An exposed β-strand edge beside a greasy helical surface poses two chemical problems at once. The strand offers backbone hydrogen bonds that demand precise alignment, while the helices offer nonpolar side chains that need a complementary shape to cover them. Here a 79-residue minibinder faces such a site on a coenzyme Q-binding protein COQ10 START domain-containing protein from Alphaproteobacteria.

Target sequence: MDFPAFTAEQLFAMVADIEGYPAFMPGCVAARVLERRADGSWLVDNVFGFGPLRSRFRSTARFAAPEWLEIVSQDGPWRRFALRWSFTPEGAGCRVDAEVTVEFRSALLAALARTGLPAAEPRIVRAFEERARRLYAGPPEDTP

Starting binder: MSRRKLLRIFALAFRLPEEILAAFAGRDEAEGRGRLTYTDPDDGNVYEVDLTLSMRVSPNRITLRFTLEFRRRRRRRRH

Here is the predicted structure of the unmutated complex.
């Protein structure tokens, strides 16, 4: 039996389910769709955790199924946040491209972010590992 | 592919960026690559995800780019 393993539609649908991000997106504690607007965009309320720190911000998601989606925010601790996803079929598989851009209010803030401030916090690593274990409720996978 | 199985593969694949990003600390530009191989205990299929992650820093801006290439291999392949 020879079925496509990964389609753009499947991968788009998973990434477009923004409320599911806490299950796989490192640092994402919560994501809730507040409003699905008439133009097809969504207003989303997000919480990301970095060690003892939490950042709550709103973002707007725009969709062009199954090819791309874009999530933008100016409500966070940054001047602008943008996340773009695109999906390209490749044979029986699919290529996913994502770009994250963070614009800081100053070069100093950008430099501080680059030094690994809270993003490398051990609590974030443990949260990701716990989430991965829950996703593996079946037999252990061991192929490196 | 079921939604649950796809979430498992994504969660595993997102471990790769963490290791690569740690090596990027203090640099203005960097690129790293990784590969996840996952054998599904339910159907015996082997799935692969190739990751390319790059970072570029300019004044007041950090850009991260990911390319994930998702594919399936036959379950009869071993080693």
């Amino acid at each position: 039996m020879d079925f496509p393993a990964f389609t753009a539609e499947q991968l788009f649908a998973m990434v477009a389910d923004i409320e599911g991000y806490p299950a796989f997106m490192p640092g994402c504690v919560a994501a809730r769709v507040l409003e699905r607007r008439a133009d097809g965009s969504w207003l989303v309320d997000n919480v990301f955790g970095f060690g003892p720190l939490r950042s709550r911000f709103r973002s707007t998601a725009r969709f062009a199924a199954p090819e791309w989606l874009e999530i933008v925010s100016q409500d966070g601790p940054w001047r602008r946040f943008a996340l773009r996803w695109s999906f390209t079929p490749e044979g029986a598989g699919c290529r996913v491209d994502a770009e994250v851009t963070v614009e800081f209010r100053s070069a100093l803030l950008a430099a501080l972010a680059r030094t690994g401030l809270p993003a490398a916090e051990p609590r974030i690593v443990r949260a990701f590992e716990e989430r991965a274990r829950r996703l593996y409720a079946g037999p252990p996978e061991d192929t490196p | 592919m079921s939604r649950r199985k796809l979430l498992r593969i994504f969660a595993l694949a997102f471990r790769l960026p963490e290791e690569i990003l740690a090596a990027f600390a203090g640099r203005d530009e960097a690129e790293g690559r990784g590969r996840l191989t996952y054998t599904d205990p339910d159907d015996g299929n082997v799935y692969e995800v190739d990751l390319t992650l790059s970072m570029r820093v300019s004044p007041n801006r950090i850009t991260l780019r990911f390319t994930l290439e998702f594919r399936r291999r036959r379950r009869r392949r071993r080693h």

All structures and binding effects described here are computed, with none measured in the lab. The binder's third strand pairs with the target from Cys94 to Phe104, while its first helix covers target Phe6, Leu11, Met14 and Phe24. Each mutant is made from the best binder so far, the parent sequence.

## Mutant 1: positions 65 and 68

On the binder's pairing strand, Arg65 forms a salt bridge with target Glu99, and Leu68 shares a backbone hydrogen bond with target Val96. Are arginine 65 to lysine and leucine 68 to isoleucine likely to make the binder stickier?

Result: No, it is predicted to be less sticky. Lys65 touches target Glu99 without the salt bridge, while Ile68 keeps the backbone bond. Isoleucine's branching may fit poorly here, but the two effects cannot be separated.

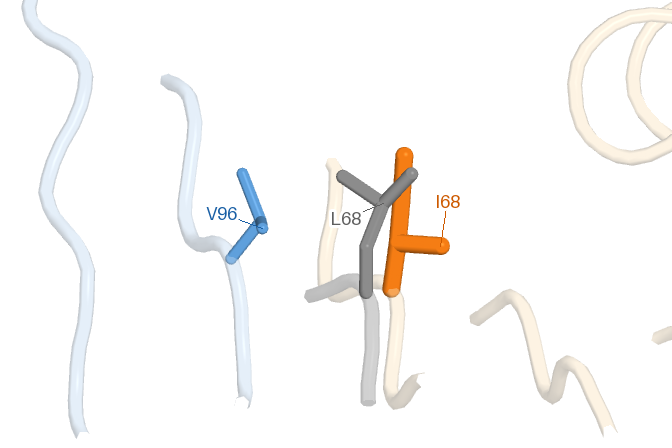
Leucine 68 to isoleucine beside target Val96, with the old side chain gray, the new one orange and the target blue. Each close-up shows one of several predicted models, with close polar atoms joined by dashes; the text counts only contacts that most of the models share.

## Mutant 2: positions 14, 60 and 63

The binder's helical Phe14 rests on target Phe24, Pro26 and Phe128, its loop Asn60 bonds to the backbone of target Phe104 and Ala107, and its strand Thr63 touches target Glu99. Would a mutant with phenylalanine 14 to leucine, asparagine 60 to glutamine and threonine 63 to serine outbind the parent sequence?

Result: Probably not; they are predicted to be even. Leu14 retains target Phe24 and Gln60 retains the Phe104 bond, which may be enough, although Ser63 only grazes the target. The parent sequence stays, as in every tie.

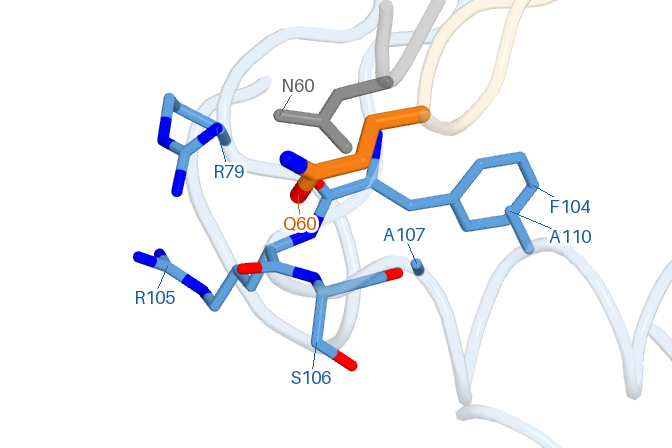
Asparagine 60 to glutamine near target Phe104, Ser106 and Ala107.

## Mutant 3: positions 3 and 28

The binder's helical Arg3 has no steady partner, while its loop Asp28 forms a salt bridge with target Arg114. Following arginine 3 to isoleucine and aspartate 28 to glycine, how does binding compare?

Result: It is predicted to be worse. Neither new residue holds a target contact. The lost salt bridge, a floppier loop or the missing charge at position 3 could each contribute.

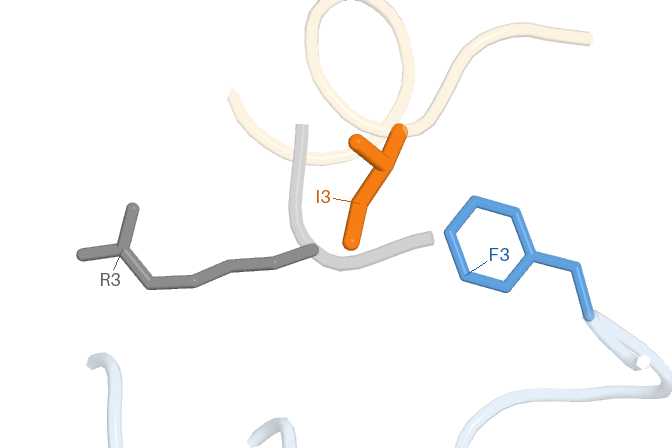
Arginine 3 to isoleucine with target Phe3, the old binder overlaid on the new pose.

## Mutant 4: positions 1, 57 and 70

Binder Met1 touches target Phe6, and Val57, on the second strand, touches target Arg114. The pairing strand's Phe70 nestles against target Phe6, Leu11 and Val96. Are methionine 1 to serine, valine 57 to glutamate and phenylalanine 70 to tyrosine likely to add stickiness?

Result: No, predicted binding is far weaker. The pose shifts, Ser1 lets go, and Tyr70 loses target Val96, although Glu57 gains a salt bridge with target Arg114. Tyrosine's hydroxyl may be unwelcome in this nonpolar cluster.

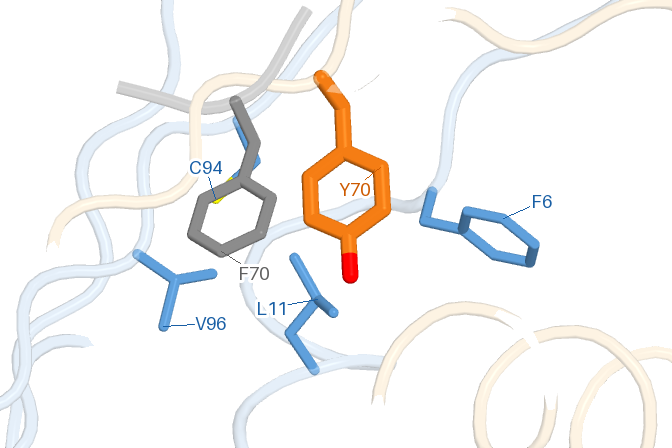
Phenylalanine 70 to tyrosine among target Phe6, Leu11, Cys94 and Val96.

## Mutant 5: positions 11 and 68

The binder's helical Ala11 only brushes target Ala23, Phe24 and Phe128, while its Leu68 pairs with target Val96. If built, would a mutant with alanine 11 to lysine and leucine 68 to phenylalanine beat the parent sequence?

Result: Most likely, yes; predicted binding improves, and this becomes the parent sequence. Lys11 lies against target Ala23 and Phe24, perhaps because its long hydrocarbon stem reaches where alanine cannot. Phe68 keeps the backbone bond without new packing, and neither substitution can claim the gain alone.

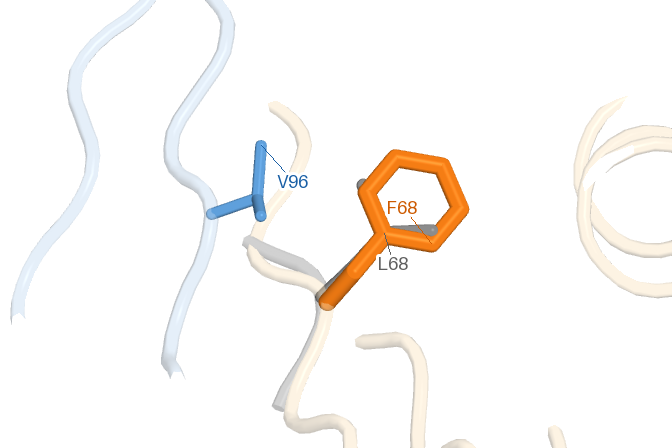
Leucine 68 to phenylalanine beside target Val96.

## Mutant 6: positions 11 and 47

Binder Lys11 now touches target Ala23 and Phe24, and the second strand's Tyr47 touches target Phe6. After lysine 11 to glutamate and tyrosine 47 to leucine, how does the binder fare?

Result: It binds worse in the model. Leu47 touches target Phe3 and Phe6, but Glu11 has no steady contact. A shorter, acidic side chain probably suits that nonpolar patch poorly, though losing the tyrosine ring may also matter.

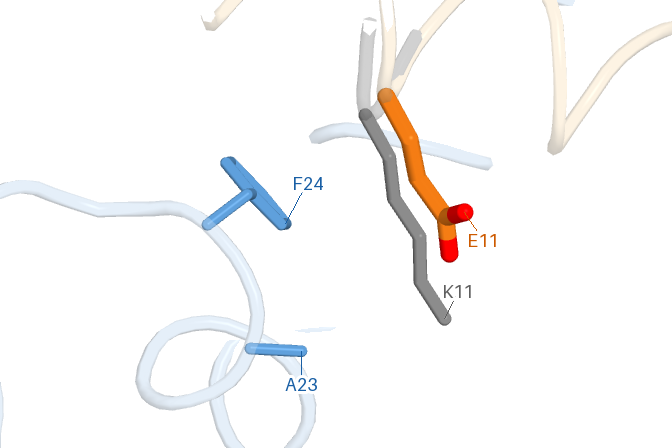
Lysine 11 to glutamate near target Ala23 and Phe24.

## Mutant 7: positions 18, 27 and 72

The binder's helical Glu18 currently lacks a partner, its loop Arg27 makes a backbone hydrogen bond to target Arg114, and its strand Arg72 touches target Ala5. Should glutamate 18 to glutamine, arginine 27 to leucine and arginine 72 to lysine make it stickier?

Result: No, predicted binding is about unchanged. Gln18 skims target Pro26, Lys72 keeps target Ala5, and Leu27 loses the bond, suggesting that this loop contact is dispensable.

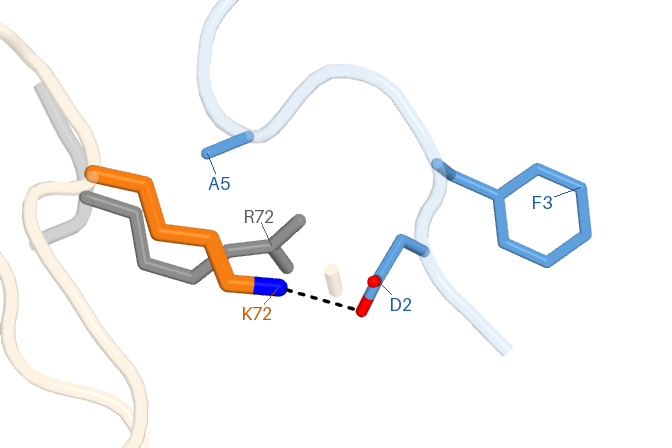
Arginine 72 to lysine near target Asp2, Phe3 and Ala5.

## Mutant 8: positions 25, 27 and 65

The binder's loop Ala25 has no steady contact, while its Arg27 and Arg65 engage target Arg114 and Glu99, respectively. Would alanine 25 to leucine, arginine 27 to lysine and arginine 65 to asparagine beat the parent sequence?

Result: Probably not; computed binding is level. Leu25 reaches target Thr115, Lys27 barely meets target Arg114, and Asn65 loses the salt bridge. These changes may be minor, or may cancel.

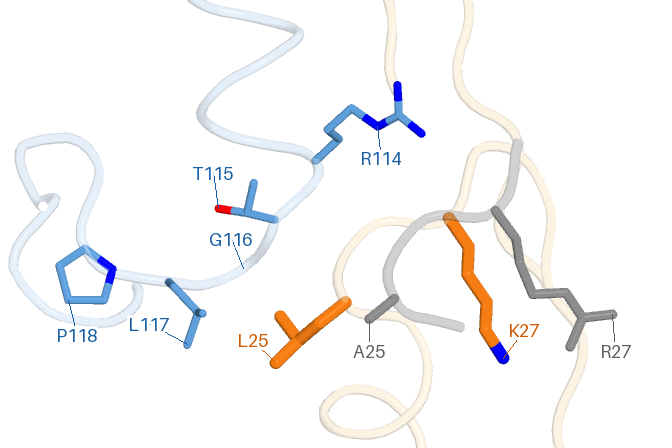
Alanine 25 to leucine and arginine 27 to lysine along target Arg114 to Pro118.

## Mutant 9: positions 10 and 27

The binder's helical Phe10 sits against target Leu11, Met14, Val15 and Phe24, and its Arg27 bonds to target Arg114. Following phenylalanine 10 to glutamate and arginine 27 to histidine, how does binding compare?

Result: It is predicted to be far worse. His27 keeps the bond, but Glu10 loses the ring's contacts, the pose shifts, and binder Leu6 loses much of its packing. The likeliest cause is the cost of burying a charge against a greasy surface.

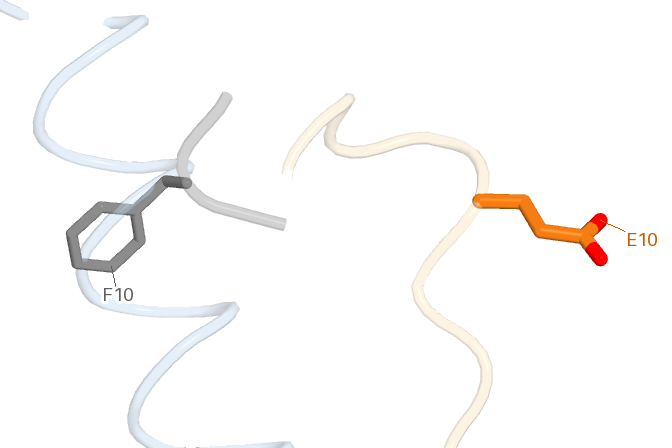
Phenylalanine 10 to glutamate, the old binder overlaid on the new pose, with no target residue close enough to draw.

## Mutant 10: positions 3, 25 and 64

In this parent sequence, Arg3 forms a salt bridge with target Asp17, Ala25 is unengaged, and Leu64 pairs with the backbone of target Val100. Are arginine 3 to lysine, alanine 25 to leucine and leucine 64 to phenylalanine likely to add stickiness?

Result: No, expected binding is much the same. Leu25 and Phe64 add packing against target Thr115 and Val100, respectively, possibly offsetting the salt bridge that Lys3 gives up.

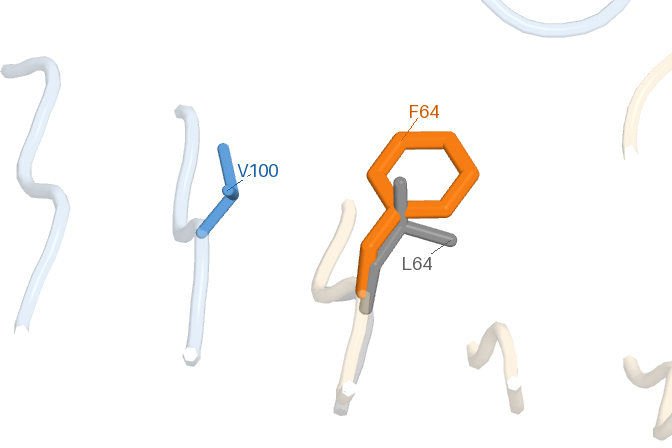
Leucine 64 to phenylalanine beside target Val100.

## Mutant 11: positions 18, 66 and 72

Binder Glu18 has no steady partner. On the pairing strand, Phe66 bonds to and rests against target Ala98, and Arg72 touches target Ala5. If built, would a mutant with glutamate 18 to methionine, phenylalanine 66 to proline and arginine 72 to glutamine outbind the parent sequence?

Result: Most likely, yes; it is predicted to bind better and becomes the parent sequence. Met18 settles against target Pro26, plausibly extending the helix's nonpolar footprint, while Gln72 keeps target Ala5. Pro66 retains its packing and backbone bond, presumably through its carbonyl, since proline has no amide hydrogen. Proline often disrupts strands, and the contacts do not reveal whether it helps here.

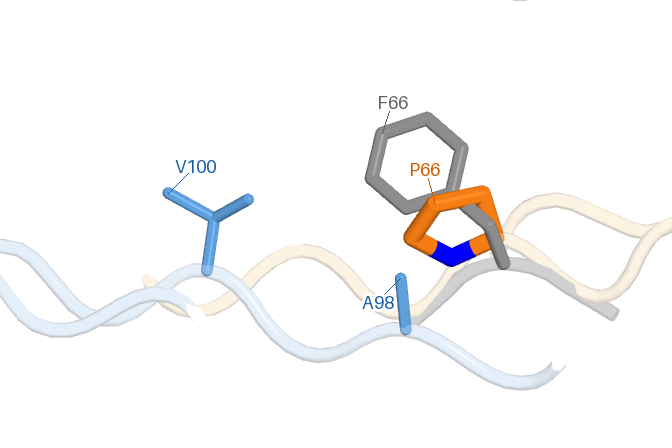
Phenylalanine 66 to proline near target Ala98 and Val100.

## Mutant 12: positions 10, 69 and 70

Binder Phe10 and Phe70 cover the nonpolar surface around target Leu11, while binder Glu69 touches target Arg95 near the like-charged Glu90. After phenylalanine 10 to tyrosine, glutamate 69 to aspartate and phenylalanine 70 to leucine, where does the binder stand?

Result: Modelled binding is far worse. Tyr10 gains a hydrogen bond to the backbone of target Leu11 and Asp69 a salt bridge with target Arg95, yet the pose shifts and Leu70 misses target Val96. New polar bonds apparently cannot repay disturbed nonpolar packing.

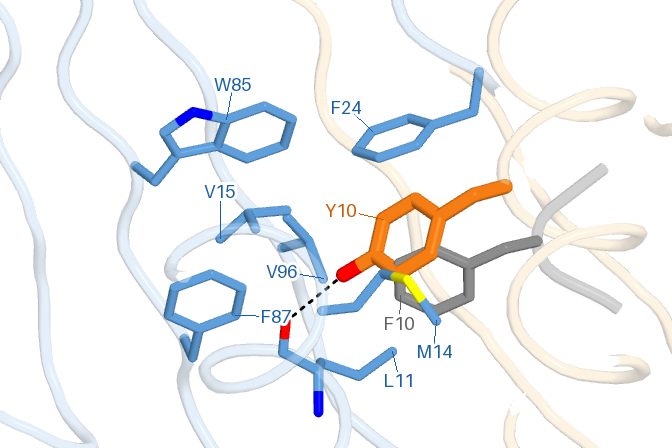
Phenylalanine 10 to tyrosine among target Leu11, Met14, Val15, Phe24 and Trp85.

## Mutant 13: positions 62 and 65

On the binder's strand, Ile62 pairs with target Val102 and touches target Phe104 and Arg114, while Arg65 bridges to target Glu99. Should isoleucine 62 to tyrosine and arginine 65 to alanine make it stickier?

Result: No, little change is predicted. Tyr62 loses target Arg114 but keeps the other contacts. Ala65 cannot form the salt bridge, which again appears inessential.

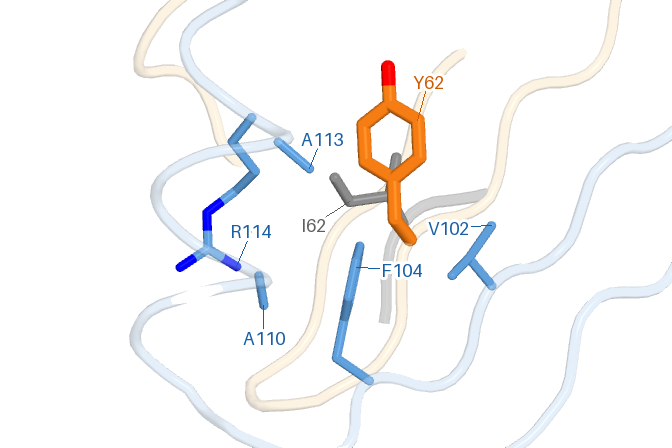
Isoleucine 62 to tyrosine near target Val102, Phe104 and Arg114.

## Mutant 14: positions 59 and 74

In the binder's loops, Pro59 grazes target Ala107 and Arg74 has no steady contact. Would proline 59 to glycine and arginine 74 to asparagine beat the parent sequence?

Result: Probably not; the prediction is a tie. Gly59 only brushes target Ala110 and Asn74 stays unengaged, so both positions seem peripheral, even though binder Arg75 gains a salt bridge with target Asp2.

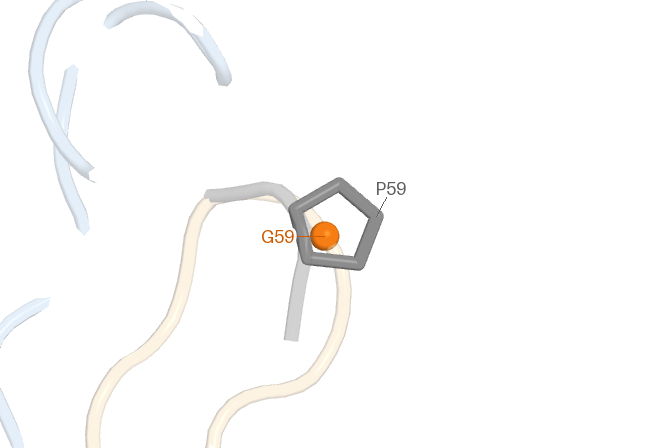
Proline 59 to glycine, with no target residue near enough to show.

## Mutant 15: positions 47 and 57

On the binder's second strand, Tyr47 touches target Phe6 and Val57 now barely reaches target Arg114. Following tyrosine 47 to phenylalanine and valine 57 to threonine, how does binding compare?

Result: It is predicted to be comparable. Phe47 keeps its contact, suggesting the hydroxyl is unnecessary. Thr57, similar in shape to valine, rests against target Arg114 without evident benefit.

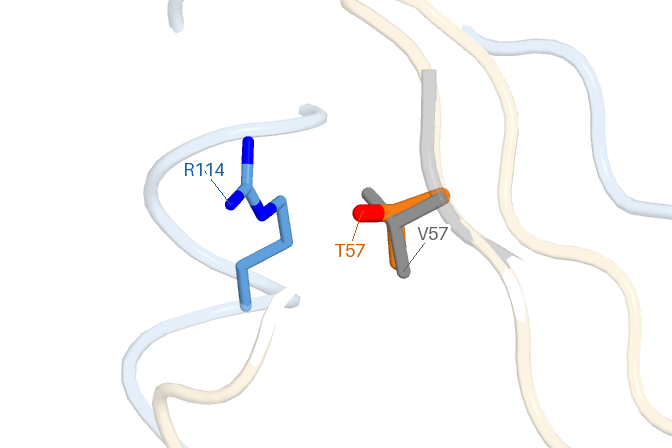
Valine 57 to threonine beside target Arg114.

## Mutant 16: positions 3, 18 and 64

Binder Arg3 bridges to target Asp17, Met18 touches target Pro26, and Leu64 pairs with target Val100. Are arginine 3 to glutamate, methionine 18 to phenylalanine and leucine 64 to methionine likely to add stickiness?

Result: No, the binder is expected to be less sticky. Phe18 keeps its contact and Met64 adds packing on target Val100, but Glu3 loses the salt bridge and binder Leu6 slips off target Leu11. Repulsion from target Asp17 is a plausible contributor.

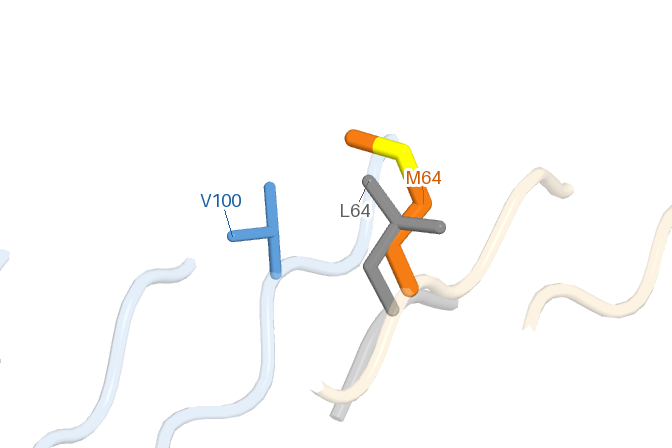
Leucine 64 to methionine beside target Val100.

## What this target wants

The best design is mutant 11, predicted to bind far better than the start. It carries alanine 11 to lysine, glutamate 18 to methionine, phenylalanine 66 to proline, leucine 68 to phenylalanine and arginine 72 to glutamine.

Final binder: MSRRKLLRIFKLAFRLPMEILAAFAGRDEAEGRGRLTYTDPDDGNVYEVDLTLSMRVSPNRITLRPTFEFRQRRRRRRH

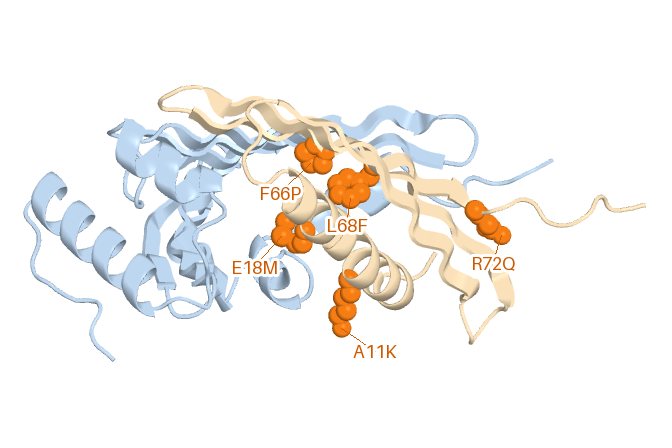
The final complex, with the target pale blue, the binder pale orange and side chains that differ from the start as orange spheres.

The predictions favor a binder that pairs its backbone with the target's strand edge, through the even positions from 60 to 70, and covers the neighboring nonpolar surface. Binder Leu6, Phe10 and Phe70 meet around target Leu11. Every large predicted loss includes a substitution at 10 or 70, so phenylalanine is the favored choice at both, although no substitution is tested alone.

Along the binder's helix, the predictions favor long side chains with hydrocarbon to offer: lysine at 11 toward target Ala23 and methionine at 18 toward target Pro26. Arginine at 3 complements target Asp17. Pro66, Phe68 and Gln72 accompany the gains without a clear explanation in their contacts, while positions 25, 59, 62 and 74 appear tolerant.

The predictions argue against glutamate at binder positions 3, 10 or 11, against a hydroxyl on either central phenylalanine, and against trading nonpolar fit for an extra salt bridge.